Designing a small binder for a Streptomyces PDZ domain

A PDZ domain poses a problem of mixed chemistry. Its groove offers an exposed strand edge, whose backbone needs hydrogen-bond partners, beside nonpolar side chains that are best kept from water. Around this groove lie loops carrying both acidic and basic residues, so a binder has to reconcile oily and charged surfaces within a small area.

The target is a PDZ domain-containing protein from Streptomyces, possibly just one domain of it: MKRQTAVAPAPAPSTAPRTAPSAPVVTRLGVEVADDRRPGALVVAVHVPGPGSSAGLVRGDVLLSFGATRVDSAADLARAVARARPGDAVELTVRRRGGGHQQLTAVPGIVT

The starting design is an 81-residue minibinder: SDDERINEMLLRYHGGNPEERREYAREVVRSGEFRLVFKMARKRGIDEGVVRRLEEEFRNGNMEERTAVMQELFSLLAPAV

Here is the predicted structure of the unmutated complex.
């Protein structure tokens, strides 16, 4: 499947100012999430292959933070992912089934 | 795309309190966007028997019943992020 549309704002030697790519670029983690009874974003599905699967997210994980952003809901996560730059590594804190916390590193990708 | 639109709808729905969820579901019924929700329920693998039951309930229902069907569909679906 081709994902095509946006030029990432990687710098090139240029005298002209360059703006960030506009629509229709969407940053993705490659998971489906829901609200949980407690604060966080519950992972209900992990797309394979994808950034979430590569980072080690599994169904049942509850995301508690995305980089420096606290995640209290699925909507919080969606907003945080939308602001992330594709290709930049982001630290995640998850509460794993069984109650332990774990830090993971994800590299969000692009969907067109 | 339909995937992007359903995700926007799901985030809007699930981001609301119970009253806001019901009101948004009602808006989806009124606007005709329920067609996309049924389409995406099938595409995302919700059991065909469940979808057919809900379609029948929706078709035969008044506004309150249609709103409840939409809320059930939204509860079975999750945004992809």
């Amino acid at each position: 499947m081709k994902r095509q549309t946006a030029v990432a704002p990687a710098p090139a030697p240029s005298t002209a100012p360059r703006t960030a790519p506009s629509a229709p670029v969407v940053t993705r983690l490659g998971v489906e999430v829901a609200d949980d009874r407690r604060p966080g974003a519950l992972v209900v599905a992990v797309h394979v292959p994808g950034p979430g699967s590569s980072a080690g997210l599994v169904r049942g994980d509850v995301l508690l933070s995305f980089g420096a952003t606290r995640v209290d809901s699925a909507a919080d996560l969606a907003r945080a992912v939308a602001r992330a730059r594709p290709g930049d590594a982001v630290e995640l804190t998850v509460r794993r089934r069984g109650g332990g916390h774990q830090q993971l590193t994800a590299v969000p990708g692009i969907v067109t | 795309s339909d995937d992007e639109r359903i995700n926007e709808m799901l985030l809007r729905y699930h981001g609301g309190n119970p009253e806001e969820r019901r009101e948004y579901a009602r808006e989806v019924v009124r606007s005709g966007e329920f067609r996309l929700v049924f389409k995406m329920a099938r595409k995302r693998g919700i059991d065909e028997g469940v979808v057919r039951r809900l379609e029948e309930e929706f078709r035969n229902g008044n506004m309150e019943e249609r709103t409840a069907v939409m809320q059930e569909l939204f509860s079975l679906l999750a945004p992809a992020v």

All structures and binding outcomes here are computed predictions, not laboratory measurements.

At the start, the binder's tail lies in the groove as a short strand. Its P79 pairs backbone to backbone with target V33. Its terminal V81 makes backbone hydrogen bonds with target L29, G30 and V31 and nestles against target V33, L77 and A78. From the first helix, binder L11 also rests on target A78. Each design below alters the best one so far, called the reference, and is compared with it. Changes always refer to binder residues.

1. The prediction for N7D with V81D is strongly unfavorable. In the reference, binder N7 only grazes target R28, while binder V81 sits in the nonpolar groove. The new design cannot be placed on the target with confidence. Burying an aspartate where valine sat would be costly, which makes V81D the likelier cause, though the changes are not tested separately.

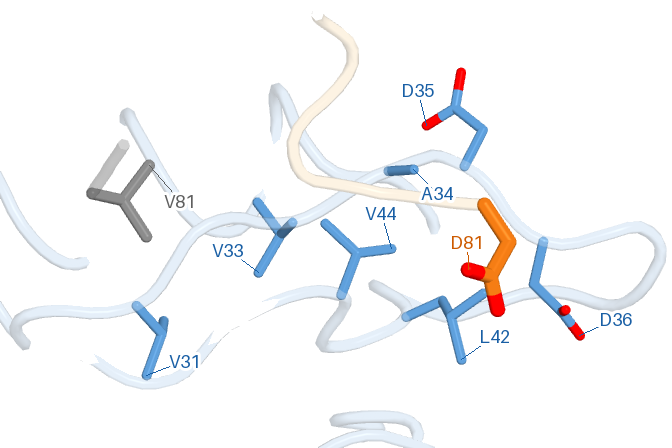
V81D laid onto the earlier pose near target V31, V33, L42 and V44, with the old side chain gray, the new one orange and target residues blue. Throughout, dashed lines are the polar contacts of just the one model drawn; the text counts only contacts that most of the models share.

2. Introducing R21N leaves predicted affinity about the same. Position 21 is in the binder's second helix, and neither arginine nor asparagine keeps up a contact with the target. Losing this positive charge appears to matter little, and the starting design remains the reference.

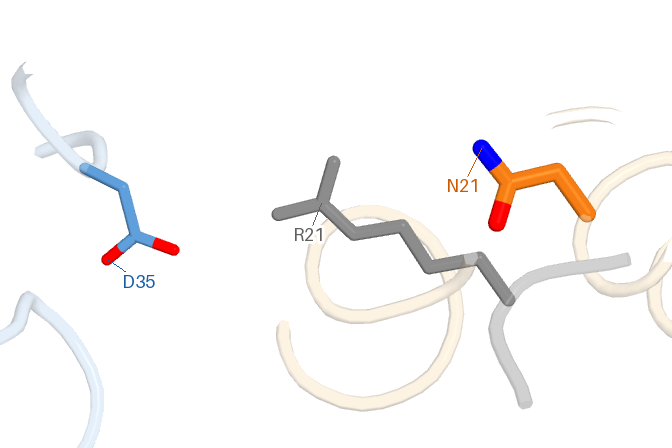
R21N, shown with target D35.

3. The modelled effect of E4M with L11V is strongly negative. Both sit in the first helix, where binder E4 brushes target P24, V26, R28 and T112, and binder L11 leans on target A78. After the changes there is no reliable pose. Valine is shorter than leucine and less suited to a helix, while methionine removes a charge, so either could contribute.

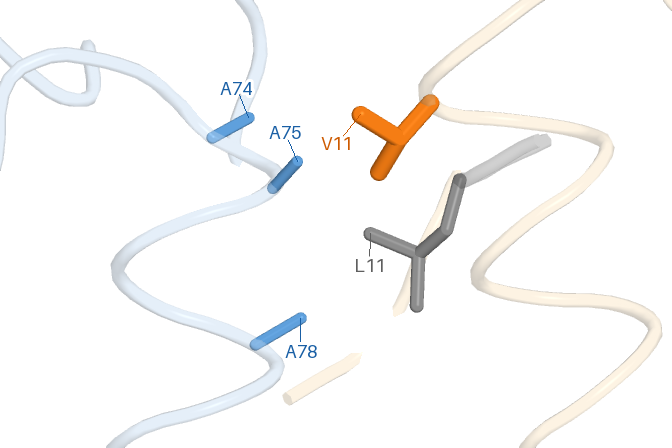
L11V, shown with target A74, A75 and A78.

4. R21Q with A78L is predicted to be unfavorable. Binder R21 has no lasting target contact, and binder A78, in the loop before the terminal strand, lightly touches target E32, V33 and V44. The new design's placement is uncertain. Since position 21 tolerates asparagine, suspicion falls on the leucine, which may be too bulky for the entrance to the groove.

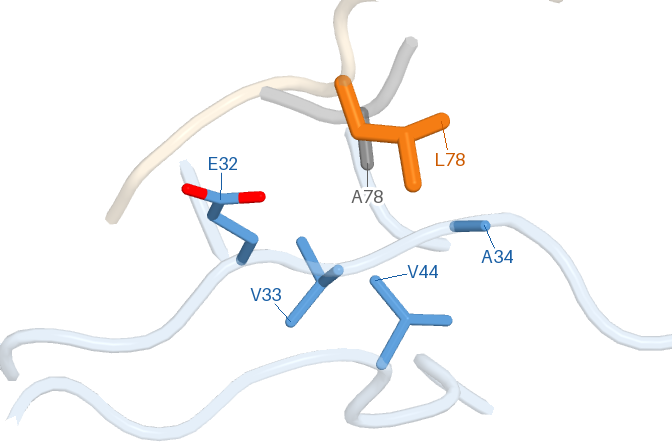
A78L, shown with target E32, V33, A34 and V44.

5. Introducing R53A and P79Q greatly increases predicted affinity. Position 53, in the fourth helix, makes no steady target contact as either residue, and Q79 keeps the backbone pairing that P79 had with target V33. The pose, however, shifts. Binder L11 leaves target A78 and settles against target L42, V44 and R59. Binder E4 gains a salt bridge to target R37, and binder N7 now hydrogen-bonds to target D36 and the backbone of D35. Replacing proline frees the backbone and supplies an amide hydrogen, which may suit a strand better, but the credit cannot be divided between the changes. Both are kept, and this design becomes the reference.

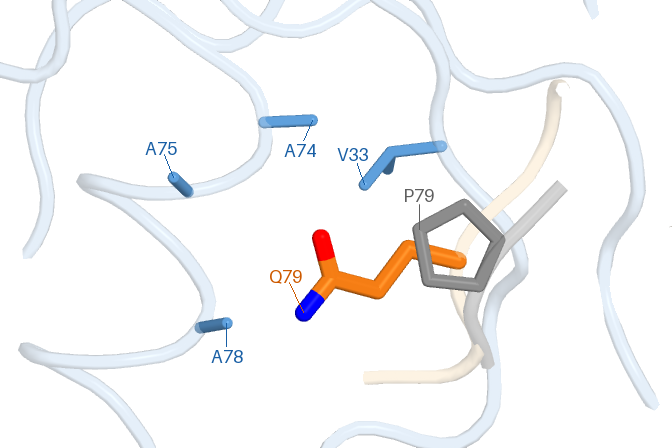
P79Q, shown with target V33, A74, A75 and A78.

6. The computed effect of N7I with L11E is strongly negative. Isoleucine at binder position 7 lies against target D36, R37 and L42, but its side chain cannot make asparagine's hydrogen bonds. Glutamate at binder position 11 forms a salt bridge with target R97 and gives up leucine's contacts with target L42, V44 and R59. The pair seems to put each chemistry in the other's place, with hydrocarbon by the charged loop and charge by the nonpolar patch.

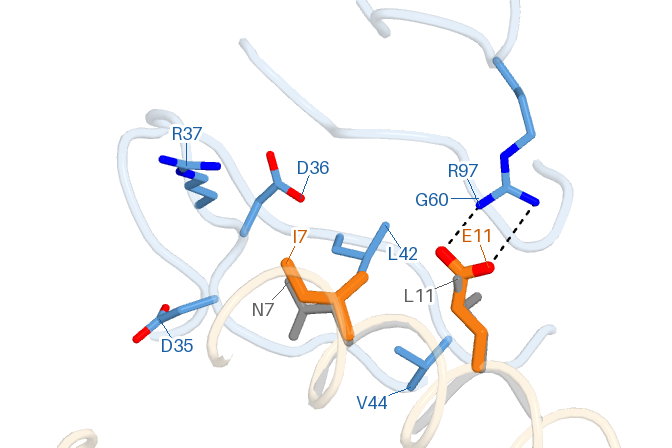
N7I and L11E, shown with target D35, D36, R37, L42, V44 and R97.

7. For L77E, the predicted result is strongly unfavorable. Binder position 77, in the fifth helix, only skims target V33 and A34 as either residue. The losses appear elsewhere: binder N7 drops its bond to the backbone of target D35, binder L11 leaves target L42, and binder R44 no longer rests on target D35. Local contacts do not explain this, though leucine may help hold the binder's own structure in position.

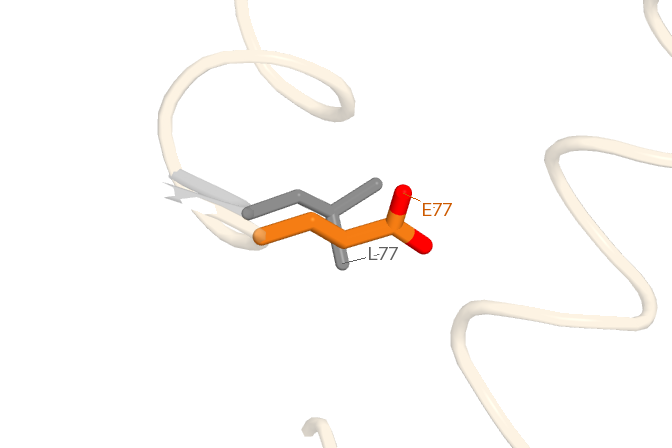
L77E, with no target residue close enough to be drawn.

8. Introducing E4Q and G15L sharply lowers predicted affinity. Neutral glutamine loses the salt bridge from binder position 4 to target R37. Farther along the first helix, leucine presses against target R59, where glycine had only faint contact with target V44 and R59. Binder N7 also loses its bond to the target D35 backbone, and binder L11 loses target L42. The missing charge, the added bulk or both may unseat the helix.

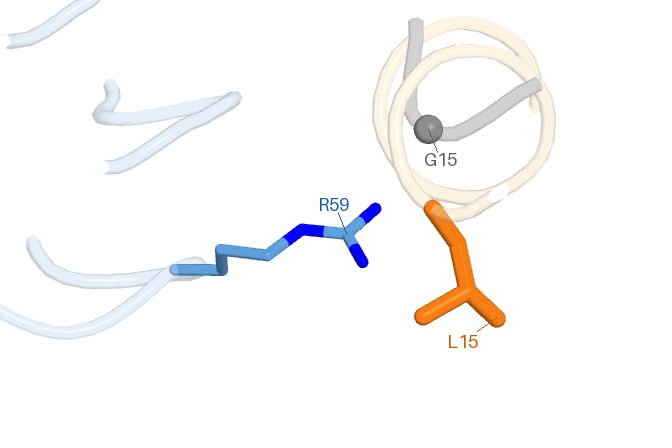
G15L, shown with target R59.

9. The predicted effect of L76D is roughly neutral. This fifth-helix position has no sustained contact with the target before or after. An acid is tolerated here although it is costly next door at binder position 77, a reminder that neighbors in a helix face different ways. The change is not carried forward.

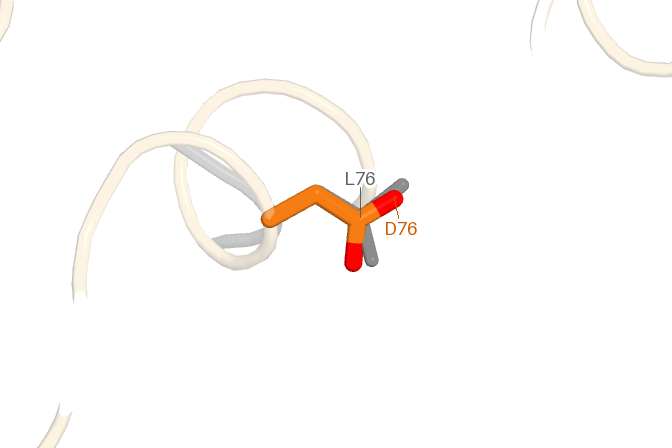
L76D, with no target residue near enough to appear.

10. L11E alone is predicted to be strongly unfavorable. The glutamate keeps contact with target V44 and the backbone-mediated hydrogen bond to target R59, and it adds a salt bridge to target R97. It loses leucine's packing against target L42 and R59, and binder N7 again lets go of the target D35 backbone. This change is therefore damaging even without N7I. An exposed salt bridge, competing with water, apparently cannot repay the loss of nonpolar packing.

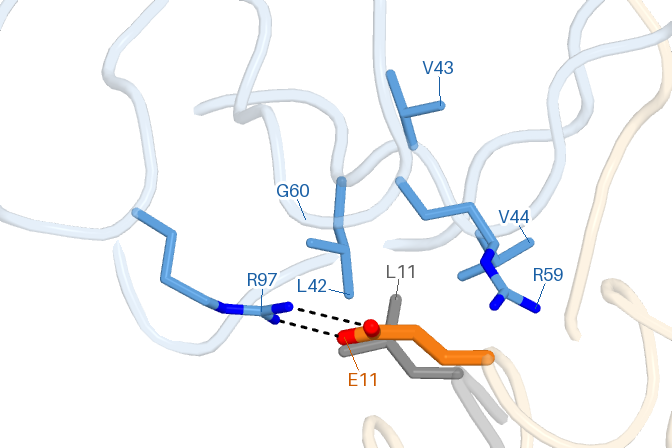
L11E, shown with target L42, V44, R59 and R97.

11. Introducing L11D and G15A greatly reduces modelled affinity. Binder L11 had covered target L42, V44 and R59, with binder G15 at the edge of that patch, and the new design has no dependable pose. Aspartate brings glutamate's charge on a shorter side chain, so the result fits a need for hydrocarbon at position 11. What the alanine contributes is unknown.

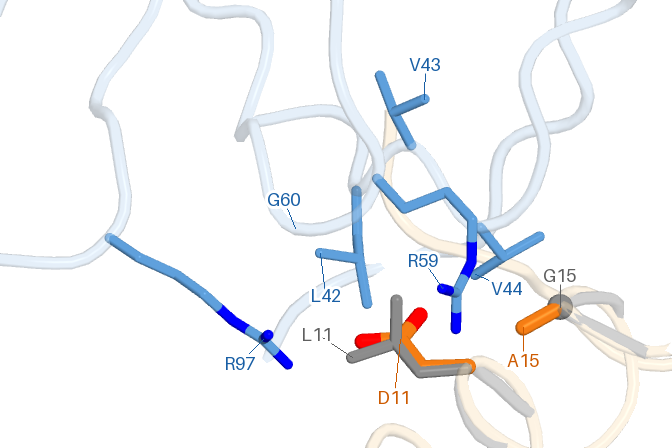
L11D and G15A laid onto the earlier pose near target L42, V44, R59 and R97.

12. The expected effect of A78V with V81R on binding is strongly negative. Binder A78 makes only glancing contact at the groove entrance, whereas binder V81 is seated against target L77, A78 and V81. No trustworthy pose emerges after the changes. As in design 1, a charge replaces the terminal valine, suggesting that this pocket dislikes either sign, though the branched residue at binder position 78 may share the blame.

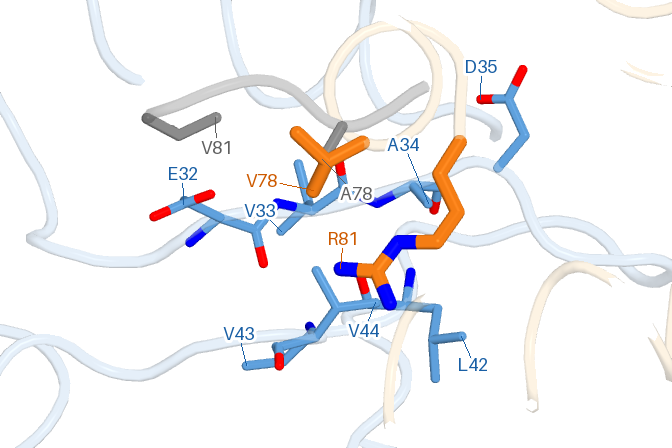
A78V and V81R laid onto the earlier pose near target E32, V33, A34 and V44.

13. The prediction for L77F is close to no effect. Phenylalanine brushes target V33 and A34 as leucine did, and also reaches target D35. Several polar links disappear: binder E4 to target R37, binder N7 to the target D35 backbone, and binder H14 to target E32. Their loss evidently need not spoil a prediction. Set beside L77E, this suggests that binder position 77 mainly needs to stay nonpolar. The reference is unchanged.

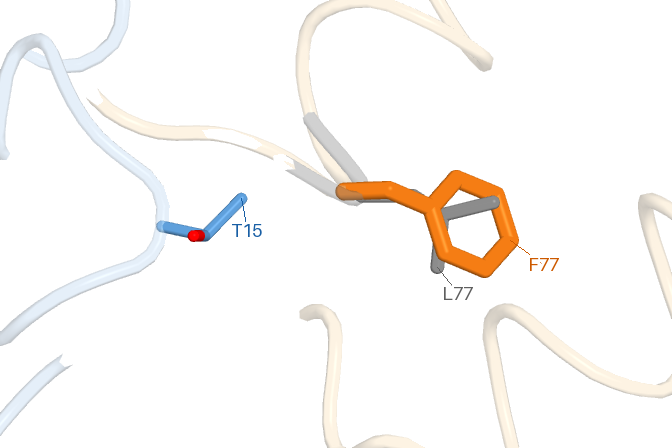
L77F, with the old binder laid onto the new pose and target T15 drawn.

14. Introducing L10A causes a large drop in predicted affinity. Binder L10, in the first helix, just reaches target A34 and V44, and alanine retains only the slight contact with V44. Binder H14 loses its hydrogen bond to target E32, but that also happens in design 13 without evident cost. The contacts thus explain little, and the leucine may instead brace the helix against the rest of the binder.

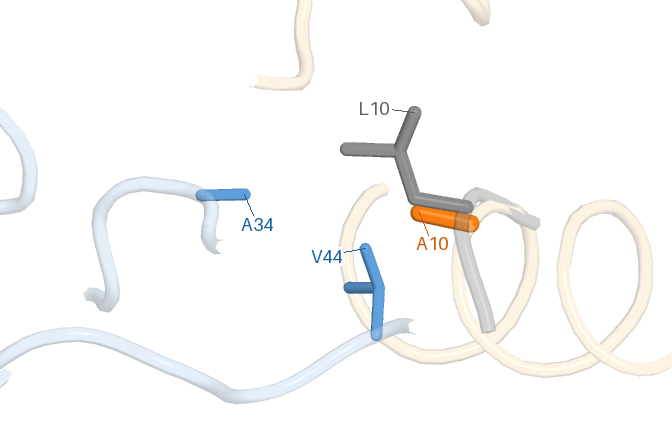
L10A, shown with target A34 and V44.

15. The computed effect of E4D is positive. Aspartate keeps the salt bridge from binder position 4 to target R37 with a side chain one carbon shorter. The contacts alone do not account for the gain. Perhaps the less flexible side chain pays a smaller price for being held in place. E4D joins R53A and P79Q in the new reference.

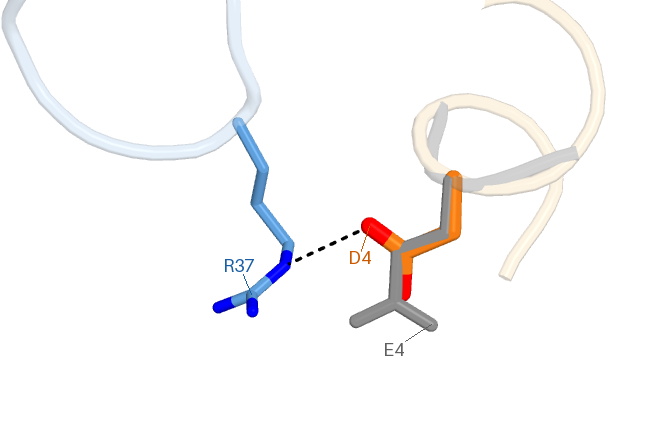
E4D, shown with target R37.

16. G15Q with A80F comes out unfavorable in the prediction. Glutamine at binder position 15 rests against target R59. In the terminal strand, F80 keeps alanine's backbone-mediated hydrogen bond to target R28 and spreads over target R28, G30, V31, E32 and H47, while binder Q79 gains contact with target A74. More contact does not help here. The ring may be a poor match for a partly charged surface, or position 15 may lack room.

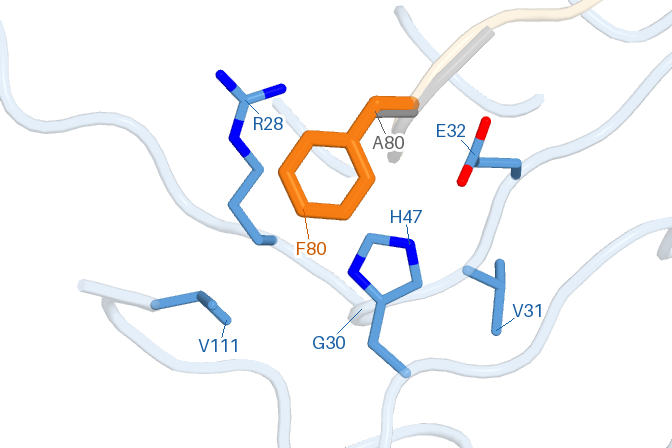
A80F, shown with target R28, G30, V31, E32 and H47.

17. Introducing L77N and A78E steeply decreases predicted affinity. The original binder residues touch the target strand around V33 only lightly, yet their replacement leaves the pose unresolved. Asparagine removes the nonpolar character that position 77 seems to need, and glutamate could bring a negative charge near target E32. Either explanation is plausible.

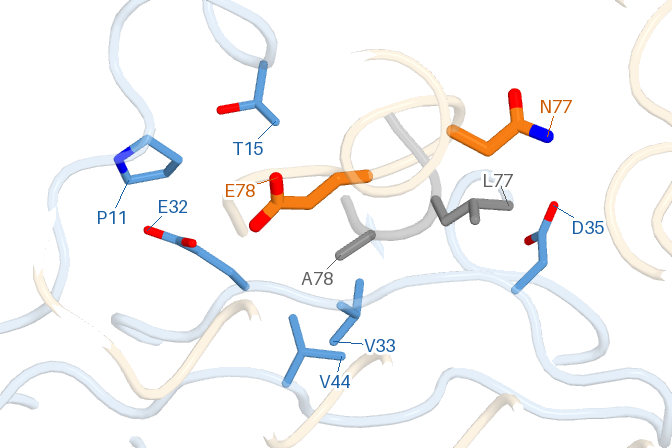
L77N and A78E, shown with target E32, V33, D35 and V44.

18. The modelled effect of R44L is negative. From the third helix, binder R44 lies against target D35 and hydrogen-bonds to its backbone. Leucine touches target D35 and D36 but offers neither that bond nor a positive charge, which probably suits this acidic loop less well. The salt bridge to target R37 passes from binder D4 to D3, and binder Q79 picks up target A74. Binder N7 loses the target D35 backbone, and binder L11 loses target L42.

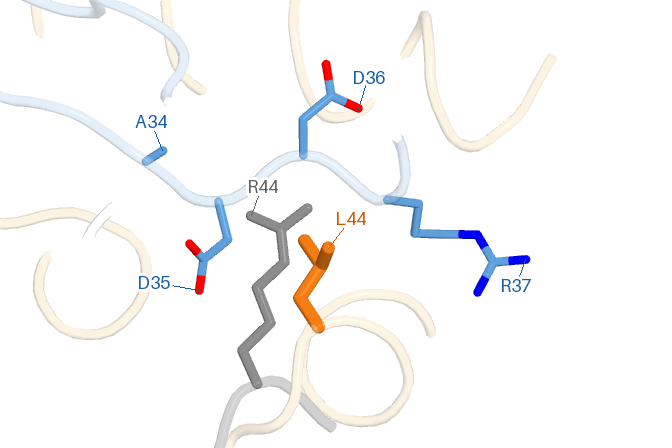
R44L, shown with target A34, D35, D36 and R37.

19. A78Y is predicted to be strongly unfavorable. Where the binder's alanine grazed target E32, V33 and V44, tyrosine lies against E32. Binder H14 loses its hydrogen bond to that same glutamate, and binder Q79 gains contact with target A74. This change is made alone, and it agrees with the paired designs carrying leucine, valine or glutamate here. The likely lesson is that this turn into the groove has little spare room.

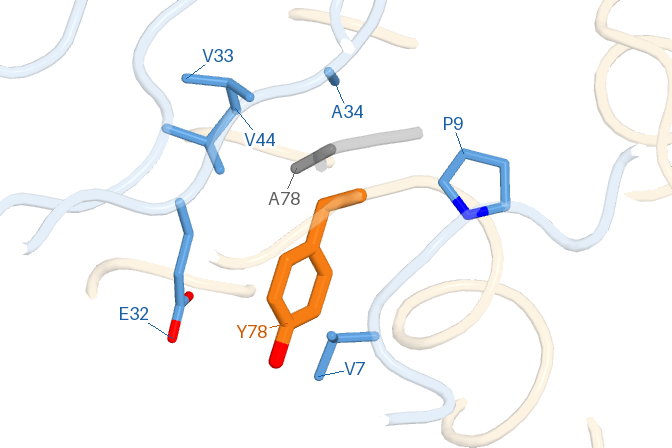
A78Y, shown with target E32, V33, A34 and V44.

The best design overall is design 15, which carries E4D, R53A and P79Q. It has a confidently modelled interface and is predicted to bind far better than the start.

Its sequence is: SDDDRINEMLLRYHGGNPEERREYAREVVRSGEFRLVFKMARKRGIDEGVVRALEEEFRNGNMEERTAVMQELFSLLAQAV

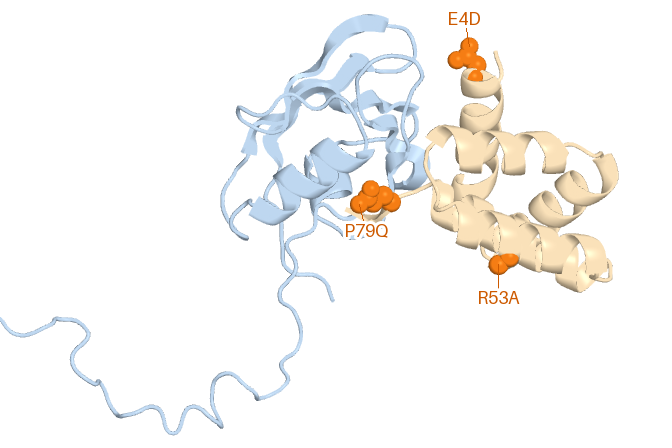
The final complex, with the target pale blue, the binder pale orange and the side chains that differ from the start as orange spheres.

For this target, the predictions favor a terminal strand in the groove, supported by a helix alongside it. Binder Q79 pairs with the backbone of target V33, binder A80 hydrogen-bonds to target R28, and binder V81 bonds to the backbone of target L29, G30 and V31 while its side chain meets target L77 and A78. A compact nonpolar residue looks best at the terminus, although the charged alternatives appear only in paired changes. Glutamine at binder position 79 is likewise supported only together with R53A.

On the first helix, the predictions favor leucine at binder position 11 to cover target L42, V44 and R59, with binder H14 nearby engaging target E32 and V44. The target's charged loop is best met by polar partners: binder D4 for R37, with binder D3 alongside, binder N7 for D35 and D36, and binder R44 for D35.

Lightly contacting positions matter too. The predictions favor keeping leucine at binder position 10, a large nonpolar residue at 77 and alanine at 78, and more tentatively glycine at 15. They argue against charge at binder positions 11, 77 and 81, against bulk at 78, and against trading well-seated nonpolar packing for a new salt bridge.